Editing a minibinder against a LysR-type protein

The target was an HTH lysR-type domain-containing protein from Pseudomonadota, possibly one domain of it.

Target sequence: MSVQPPRPRLPPLNALRAFEAAARHESFLHAAEELGVTPGAVAQQVKALEAWLRYPLFIRLAQGLRLTERGRAVLPALAGAFDALGLAVQEMRAASLRQEIRIAALPCLAQLWLAPRLARLRAAFPGLQVSVTAQEQPPNMRREPFELALFYLDSPVPGAEAVVLAEDTLFPVCSPALLQAQPLAEPRDLARHVLLRDTAWAGDWPAWLDAAGVAGIDPARGPAFSLYSLALQAAIEGGGVLIGRATLVDDPIRHGLLAAPLAPRLPAATRLTLLVPERLRHAPPMPELVAWMRAEAGR

Starting binder, the first reference: MFFMLFKDEDLRIEMEEKDGKKYLKVIVSDEDPPNLRISAEGNTVTIKLDNLTVSYKAKSPIKMTVRRKGNTYYVKLTKKS

Predicted starting complex, target first:
């Protein structure tokens, strides 16, 4: 009879955790807040790890905390190991938890794409607890508790499968009432109109005006909005002309709230994209949920 | 002027942006608002009603103040500094 050899000896796991958190925050205080302990406890754990390793991981500065070169070199492997542990613990908990679907979405997508579909989503997947977080940046799908993310993207995101829901185009939109008050028959007519801007997509007007061959119009004079949804509502209410995205404005145009009086339609650099954590992609209910999202995008 | 940001059967969220500040109206259906919670933590404001949670994550830490008038909650969001 034989026994398997023991695993390699490790330093205390709490010391490794304290190091990883302190490195990521560059702060014992913030690491302590994350870990639910005191800053002194974090500092003590890091000191114990440095003693075990027999070299320092941090340099204390007057205005903060900095990794040593050796600390920086070893951090990626350790962070990856904690990511793997976190995923394993999520699997251990899944058998005893309610189904919960947490969705991160760009604010305009949360309002204009996802919200109108939420009633059907909840009907299609009864018993799910649905949570929607509107945020400007895609989440870290490996470390944040999101099962889905909905954003305009042009490139892969590490740790997630990117499901393209739609290609997109850019073009000016405005209310039909605005057109009755001030004609907009050709691109240079925009000089007589208020140009509504979204600060996150500040490049939209310059890109479209260039594609349309228009010089001498400065969109920076018009109102700027920190959320695209606010700019779009202003356009619907007759407040000016906005660069629309087909994926956001096709429905308002179909229902007569907006018109698109000018060509061209400029292909967008980014696409309407659903992010799914690679680990969850094939675990129920994700295949059905992704298929549902694709079907809704086709409607 | 307030613009509608979110609408569901029992929950409506409207926003106004003025002088760089964001103001929300959170409007619930009538009766007592039994399971409504509005909170801010770090850079995130969260509105929860029953099984629906709607959060907005700003670029920087925020503080909020909330006032209620009838079935409407008026929320002011300012940068924490």
């Amino acid at each position: 009879m034989s026994v398997q050899p023991p695993r390699p000896r490790l330093p205390p796991l709490n010391a490794l955790r304290a190091f990883e958190a302190a490195a990521r925050h560059e702060s014992f205080l913030h690491a302590a807040e994350e870990l639910g302990v005191t800053p002194g406890a974090v500092a003590q754990q890091v000191k114990a790890l440095e003693a075990w390793l027999r070299y320092p991981l941090f340099i204390r500065l007057a205005q903060g905390l900095r990794l040593t070169e050796r600390g920086r070199a070893v951090l990626p492997a350790l962070a990856g190991a904690f990511d793997a542990l976190g995923l394993a613990v999520q699997e251990m908990r899944a058998a005893s938890l309610r189904q919960e679907i947490r969705i991160a979405a760009l604010p305009c997508l949360a309002q204009l794409w996802l919200a109108p579909r939420l009633a059907r989503l909840r009907a299609a997947f009864p018993g799910l607890q649905v949570s929607v977080t509107a945020q400007e940046q895609p989440p870290n799908m490996r470390r944040e508790p999101f099962e889905l993310a909905l954003f305009y993207l042009d490139s892969p995101v590490p740790g997630a499968e990117a499901v393209v829901l739609a290609e997109d185009t850019l073009f000016p939109v405005c209310s039909p009432a605005l057109l009755q008050a001030q004609p907009l028959a050709e691109p240079r007519d925009l000089a007589r109109h208020v140009l509504l801007r979204d600060t996150a997509w500040a490049g939209d007007w310059p890109a479209w005006l260039d594609a349309a061959g228009v010089a001498g119009i400065d969109p920076a004079r018009g109102p700027a909005f920190s959320l695209y949804s606010l700019a779009l509502q202003a356009a619907i209410e007759g407040g000016g002309v906005l660069i629309g995205r087909a994926t956001l404005v096709d429905d308002p145009i179909r229902h007569g709230l907006l018109a698109a009086p000018l060509a061209p339609r400029l292909p967008a650099a980014t696409r309407l994209t659903l992010l799914v954590p690679e680990r969850l992609r094939h675990a129920p209910p994700m295949p059905e949920l992704v298929a549902w999202m694709r079907a809704e995008a086709g409607r | 002027m307030f613009f509608m940001l979110f609408k569901d059967e029992d929950l409506r969220i409207e926003m106004e942006e003025k002088d760089g500040k964001k103001y929300l109206k959170v409007i619930v259906s009538d009766e007592d608002p039994p399971n409504l919670r509005i909170s801010a933590e770090g850079n995130t404001v969260t509105i929860k009603l029953d099984n629906l949670t709607v959060s907005y994550k700003a670029k920087s830490p925020i503080k909020m103040t909330v006032r209620r008038k009838g079935n409407t909650y008026y929320v002011k969001l300012t940068k924490k500094s």

All structures and binding effects here, however plausible, were computed rather than measured.

Trial 1. We began with Phe3Leu/Lys48His/Leu52Met. Phe3, in the binder's first strand, lay against the target's helical Leu230 and Gln233. Lys48 had no steady partner, and Leu52, in a loop, grazed the target's Leu118 and Val130. The predicted effect on binding was unfavorable, so the reference stayed. The variant could not be placed reliably on the target. Reshaping the hydrophobic side chains may have spoiled their fit, but no single edit could be blamed.

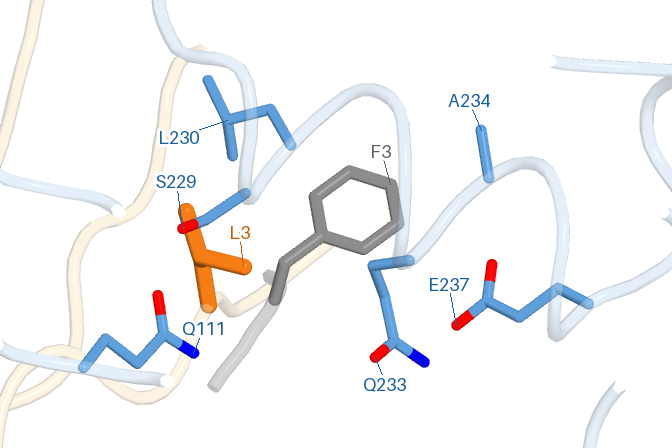
Phe3Leu near the target's Leu230 and Gln233, with the old side chain gray, the new one orange and target residues blue. Here and below, any dashes link polar atoms that lie close in one sampled model; the description keeps to bonds found in a majority of the models.

Trial 2. Thr78Lys changed a residue in the binder's eighth strand that made no lasting target contact. The binder bearing it was predicted to hold on about as well as the reference. Lysine found no partner either, which probably explained the indifference, and the edit was not kept.

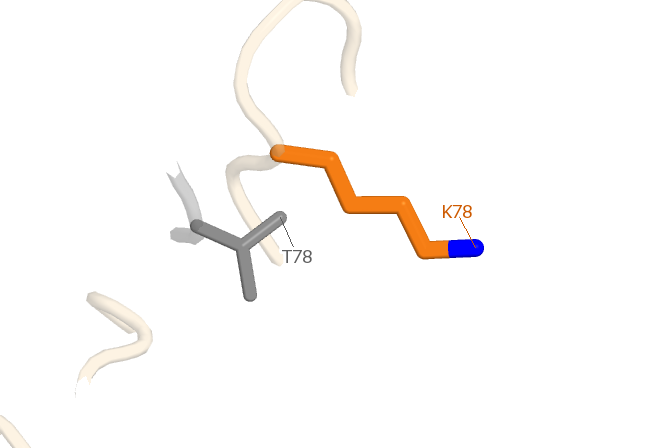
Thr78Lys, with no target residue close enough to draw.

Trial 3. Ser55Tyr fell in the binder's sixth strand, where serine formed backbone hydrogen bonds with the target's Val132 and Ala134 and rested against Thr133. Predicted affinity declined, and the edit was dropped. No dependable pose emerged. Tyrosine has the same backbone groups, so its large ring was the likely problem, perhaps crowding strands that must lie close to pair.

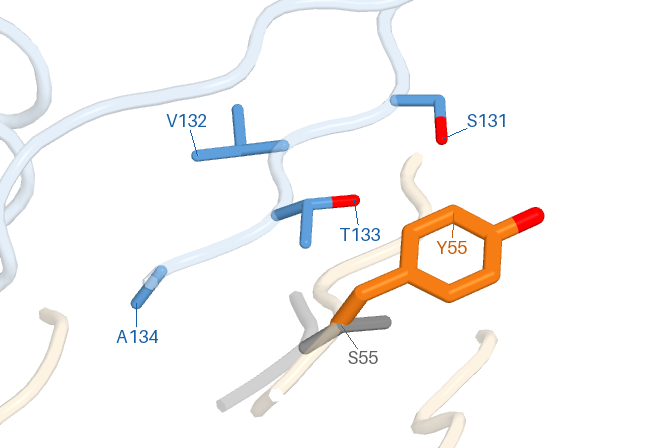
Ser55Tyr beside target residues Ser131 to Ala134.

Trial 4. Phe3Thr/Glu17Phe replaced the ring touching the target's Leu230 and Gln233, along with a second-strand glutamate hydrogen-bonded to the target's Ser226. In this variant, modelled recognition was poorer than in the reference, which we retained. Its position on the target was uncertain. Threonine offers less packing surface and phenylalanine cannot reproduce the glutamate's hydrogen bond, so either could have contributed.

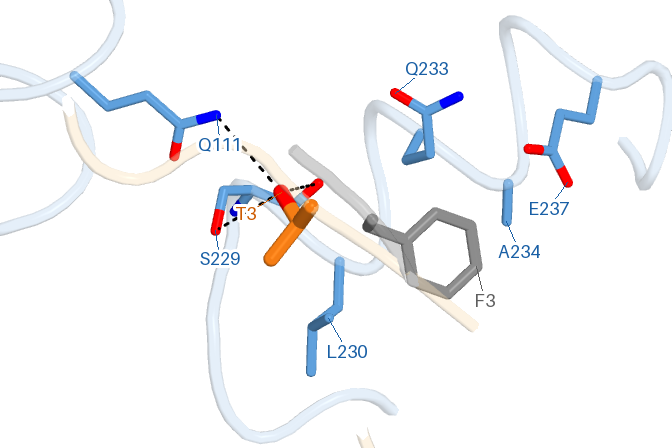
Phe3Thr with the target's Gln111, Leu230 and Gln233.

Trial 5. Glu14Leu altered a second-strand residue with no regular target partner. The binder was predicted to be tighter, and it became the reference. Leucine made no steady contact itself, but the binder's Met1 now met the target's Gln233 and Ala234, and Phe3 reached the target's Leu227. The effect appeared indirect. Leucine suits strands better than glutamate and may have steadied the sheet, though the contacts did not establish this.

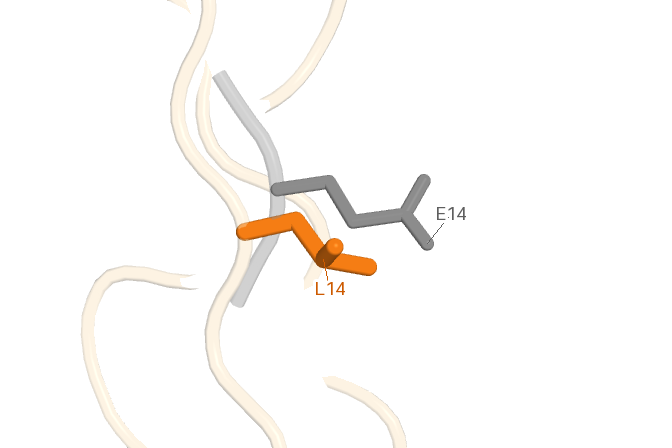
Glu14Leu, with no target residue within drawing range.

Trial 6. Next came Phe3Tyr/Met15His. In the new reference, Phe3 nestled among the target's Gln111, Leu227, Ser229, Leu230 and Gln233, while second-strand Met15 brushed Leu227 and Leu230. Our calculations indicated that the pair disfavored complex formation, and we discarded it. The binding arrangement was unresolved. Both edits added polarity beside target leucines, a possible cost that could not be assigned to either alone.

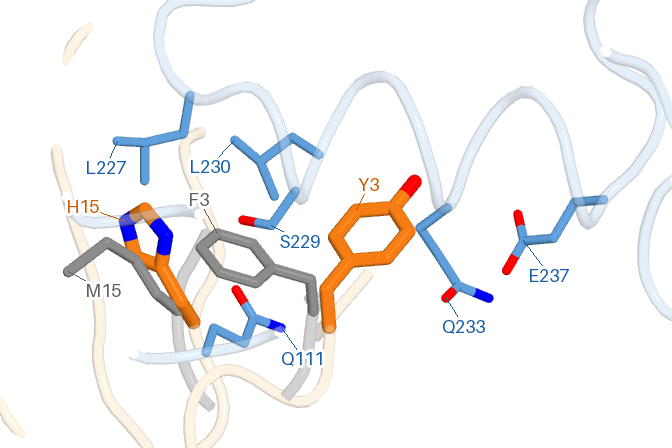
Phe3Tyr/Met15His near the target's Leu227, Leu230 and Gln233.

Trial 7. Phe6Tyr/Asp8Lys/Lys57Arg involved both the first and sixth strands. Phe6 sat against the target's Ala115, Leu118 and Val132, and Asp8 formed a salt bridge with its Arg122. Lys57 bonded through its backbone to the target's Ala134, touched Gln135 and paired with Glu144. The computed verdict was unfavorable, leaving the reference unchanged. No trustworthy complex was obtained. Arginine preserved the charge at 57, so likelier suspects were a lysine facing the positive Arg122 and a hydroxyl entering a nonpolar patch.

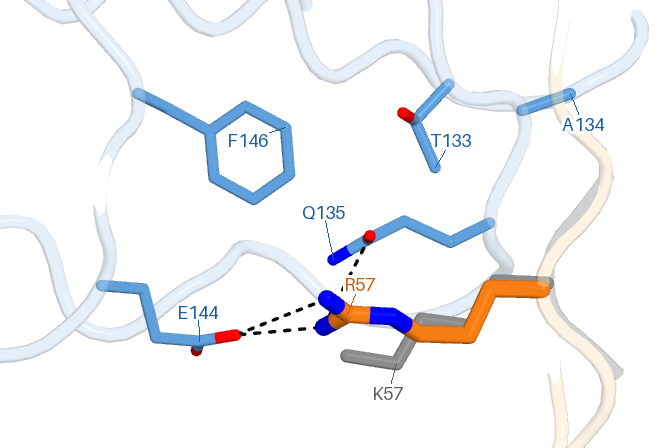
Lys57Arg with the target's Ala134, Gln135 and Glu144.

Trial 8. In Glu16Val/Glu17Ser/Thr53Trp, Glu16 had no stable contact, while Glu17 hydrogen-bonded to the target's Ser226. Thr53, in the sixth strand, lay against the target's Ser131 and shared a backbone hydrogen bond with Val132. This binder was expected to stick far less well than the reference and was set aside. Its placement was unreliable. Tryptophan may have obstructed strand pairing, as proposed for tyrosine at 55, although shortening residue 17 could also have mattered.

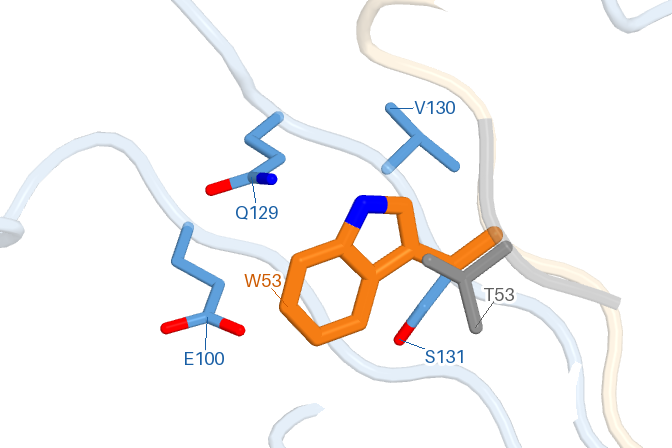
Thr53Trp near the target's Gln129, Val130 and Ser131.

Trial 9. Phe6Lys/Leu52Met changed the ring contacting the target's Ala115, Leu118 and Val132, and a loop leucine that also leaned on Leu118. Predicted affinity fell sharply, so neither edit was kept. The variant had no convincing bound pose. Burying a lysine's charge among nonpolar residues would be costly, though the methionine's share remained unknown.

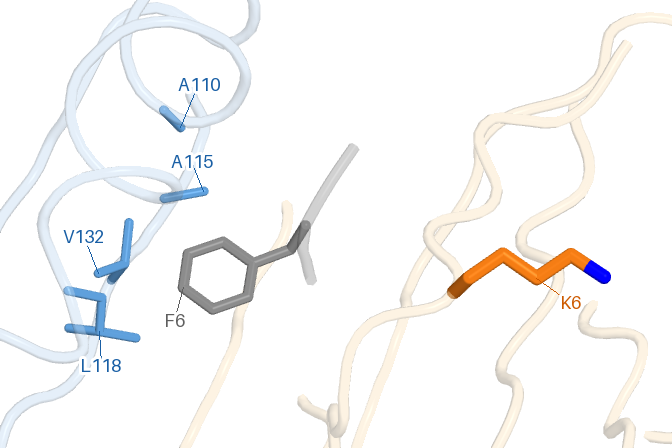
Phe6Lys, with the variant laid onto the earlier design's pose, near the target's Ala115, Leu118 and Val132.

Trial 10. Phe3His/Tyr73Phe altered the ring in the target's Leu227, Leu230 and Gln233 patch, plus an eighth-strand tyrosine without steady target contacts. Predicted recognition was poorer than the reference's, and we moved on without it. The model gave no secure placement. Histidine is smaller and more polar than phenylalanine, and losing the tyrosine hydroxyl might have affected the binder's fold, but these effects could not be separated.

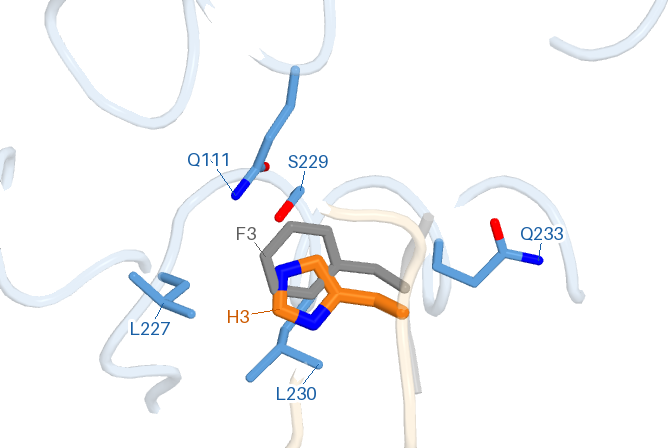
Phe3His among the target's Gln111, Leu227, Leu230 and Gln233.

Trial 11. Phe6Met/Asp8Trp/Leu52Tyr replaced both binder residues that rested on the target's Leu118, together with the aspartate paired with its Arg122. The computed result was a looser binder, and the reference stood. The new contacts could not be determined. Tryptophan cannot make a salt bridge, and a flexible methionine with a bulky tyrosine may have fitted poorly around Leu118.

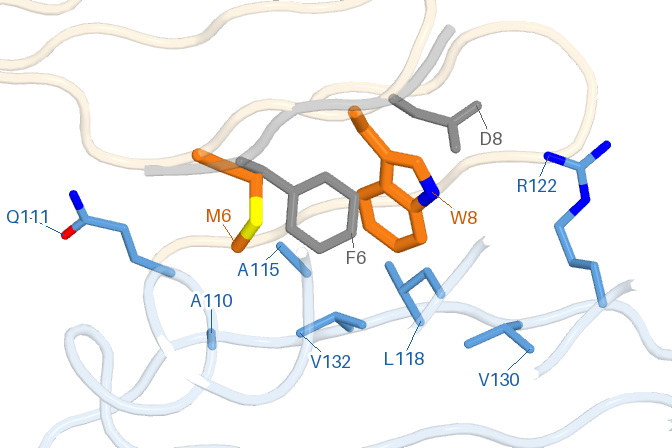
Phe6Met/Asp8Trp near the target's Ala115, Leu118 and Arg122.

Trial 12. Met4Ser changed a first-strand residue whose backbone hydrogen-bonded to the target's Gln111. Our calculations found it roughly neutral toward complex formation, and it was not adopted. Serine kept that bond. Nearby, the binder's Leu5 gained contact with the target's Pro107, while Phe6 lost the target's Val132. A contact made through the backbone probably did not need methionine's long side chain.

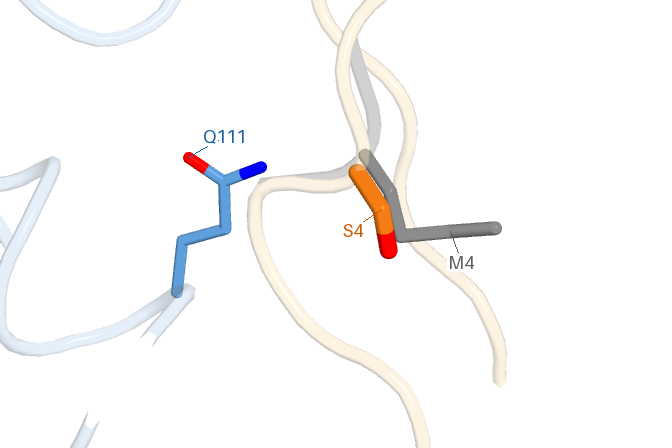
Met4Ser beside the target's Gln111.

Trial 13. Phe3His/Met4Glu combined edits to the ring against the target's Leu230 and Gln233 and to its neighbor, bonded to the target's Gln111. The prediction for binding was unfavorable, and the reference held. The complex was poorly defined. Position 4 had accepted serine, but a negative charge there might have been less welcome, and the histidine's own effect again remained unclear.

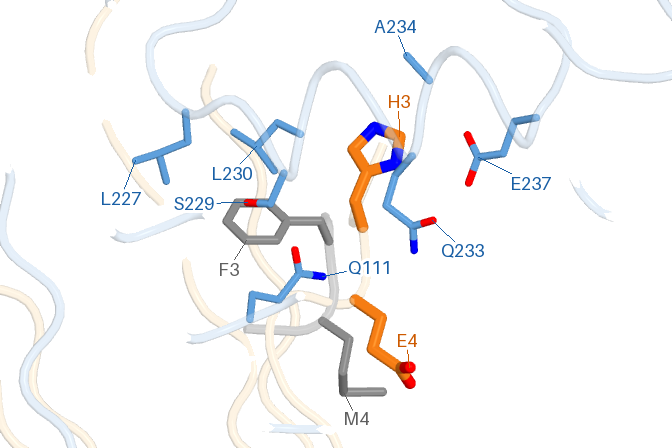
Phe3His/Met4Glu near the target's Gln111, Leu230 and Gln233.

Trial 14. Phe3Arg/Phe6Val/Asp8Tyr replaced the first-strand residues facing the target's Leu230, Leu118 and Arg122, respectively. The binder was predicted to attach much more weakly than the reference, so it was dropped. No reliable orientation was found. Placing a charge by a leucine, shrinking a hydrophobic anchor and removing a salt bridge plausibly undermined much of this strand's grip.

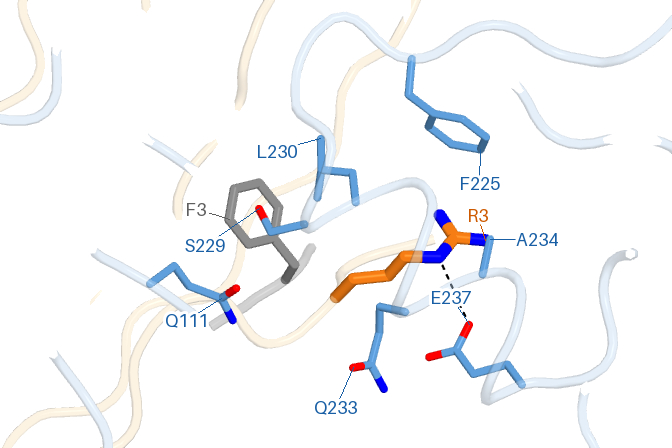
Phe3Arg near the target's Leu230, Gln233 and Glu237.

Trial 15. Met1Ile/Lys22Arg changed the binder's terminal residue, which touched the target's Gln233 and Ala234, and a third-strand lysine that skimmed the target's Leu227. Predicted affinity improved greatly, making this the reference. Ile1 kept methionine's contacts and also reached the target's Glu237. Arg22 lay on the target's Leu227, hydrogen-bonded to Ser226 and formed a salt bridge with Glu136, as did the binder's Lys59. Arginine's broad guanidinium group can engage several partners at once, which may have helped, but the credit belonged to the pair.

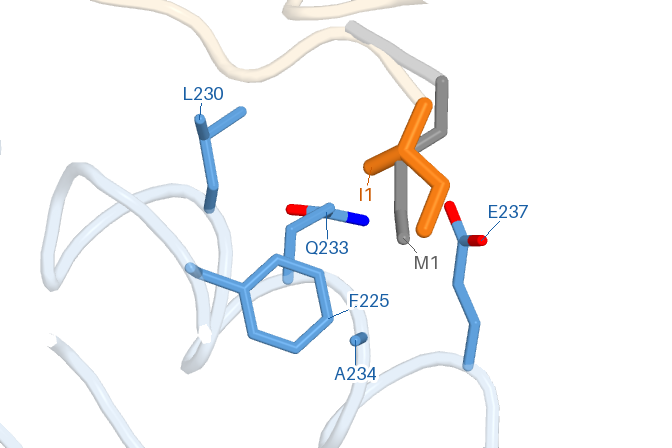
Met1Ile near the target's Gln233, Ala234 and Glu237.

Trial 16. Phe3His/Asp10Leu/Leu36Thr changed the ring among the target's Gln111, Leu227, Ser229, Leu230 and Gln233, and two loop residues lacking steady target contacts. Modelled recognition was greatly improved, and this became the reference. His3 retained only Leu230 and Gln233, and Thr36 remained without a partner. Leu10 settled against the target's Arg122, while the binder's Glu9 formed a salt bridge with that arginine and touched the target's Ala119. The binder's Leu52 gained the target's Val130, but Arg22 lost the contacts it had just made. Better engagement of Arg122 may have outweighed the losses. Since Phe3His had also appeared in two variants with weaker predicted binding, its value may have depended on context, or it may simply have been tolerated.

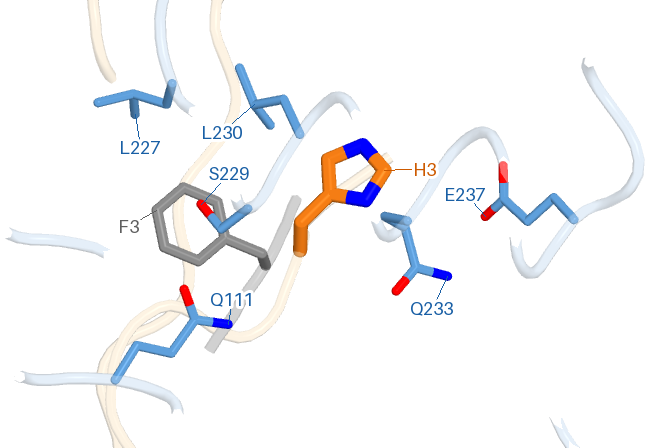
Phe3His with the target's Leu227, Leu230 and Gln233.

The best design came from trial 16 and carried Met1Ile/Phe3His/Asp10Leu/Glu14Leu/Lys22Arg/Leu36Thr. It had a confidently modelled interface and was predicted to bind far better than the start.

Final sequence: IFHMLFKDELLRILMEEKDGKRYLKVIVSDEDPPNTRISAEGNTVTIKLDNLTVSYKAKSPIKMTVRRKGNTYYVKLTKKS

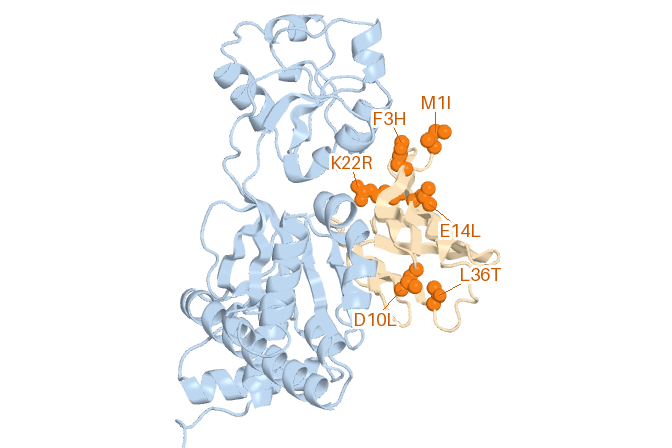
The whole final complex, with the target pale blue, the binder pale orange and side chains that differ from the start as orange spheres.

For this target, the predictions favored a binder strand paired backbone to backbone with the target's Val130, Val132 and Ala134. Binder positions 53, 55 and 57 carried that pairing, with small side chains at 53 and 55 and a lysine at 57 reaching the target's Glu144. Alongside them, the binder's Asp50, Asn51 and Tyr56 met the target's Gln129, Arg98 and Ala134, respectively.

They also favored hydrophobic cover from binder residues Phe6, Leu52 and Met15, over the target's Ala115 and Leu118, its Val130 and its Leu227, in that order. The target's Arg122 was best served by acids at binder positions 8 and 9 with a leucine at 10. Position 3 suited phenylalanine or, in the final setting, histidine against the target's Leu230 and Gln233, while position 4 contributed through its backbone. Leucine at 14 helped without touching the target. Isoleucine at 1 and arginine at 22 helped as a pair, though neither was among the final contacts.

The clearest thing to avoid, by these predictions, was a bulky ring at binder position 55. Evidence from combined edits also argued against bulk at 53, a charge at 6 and loss of the acid at 8.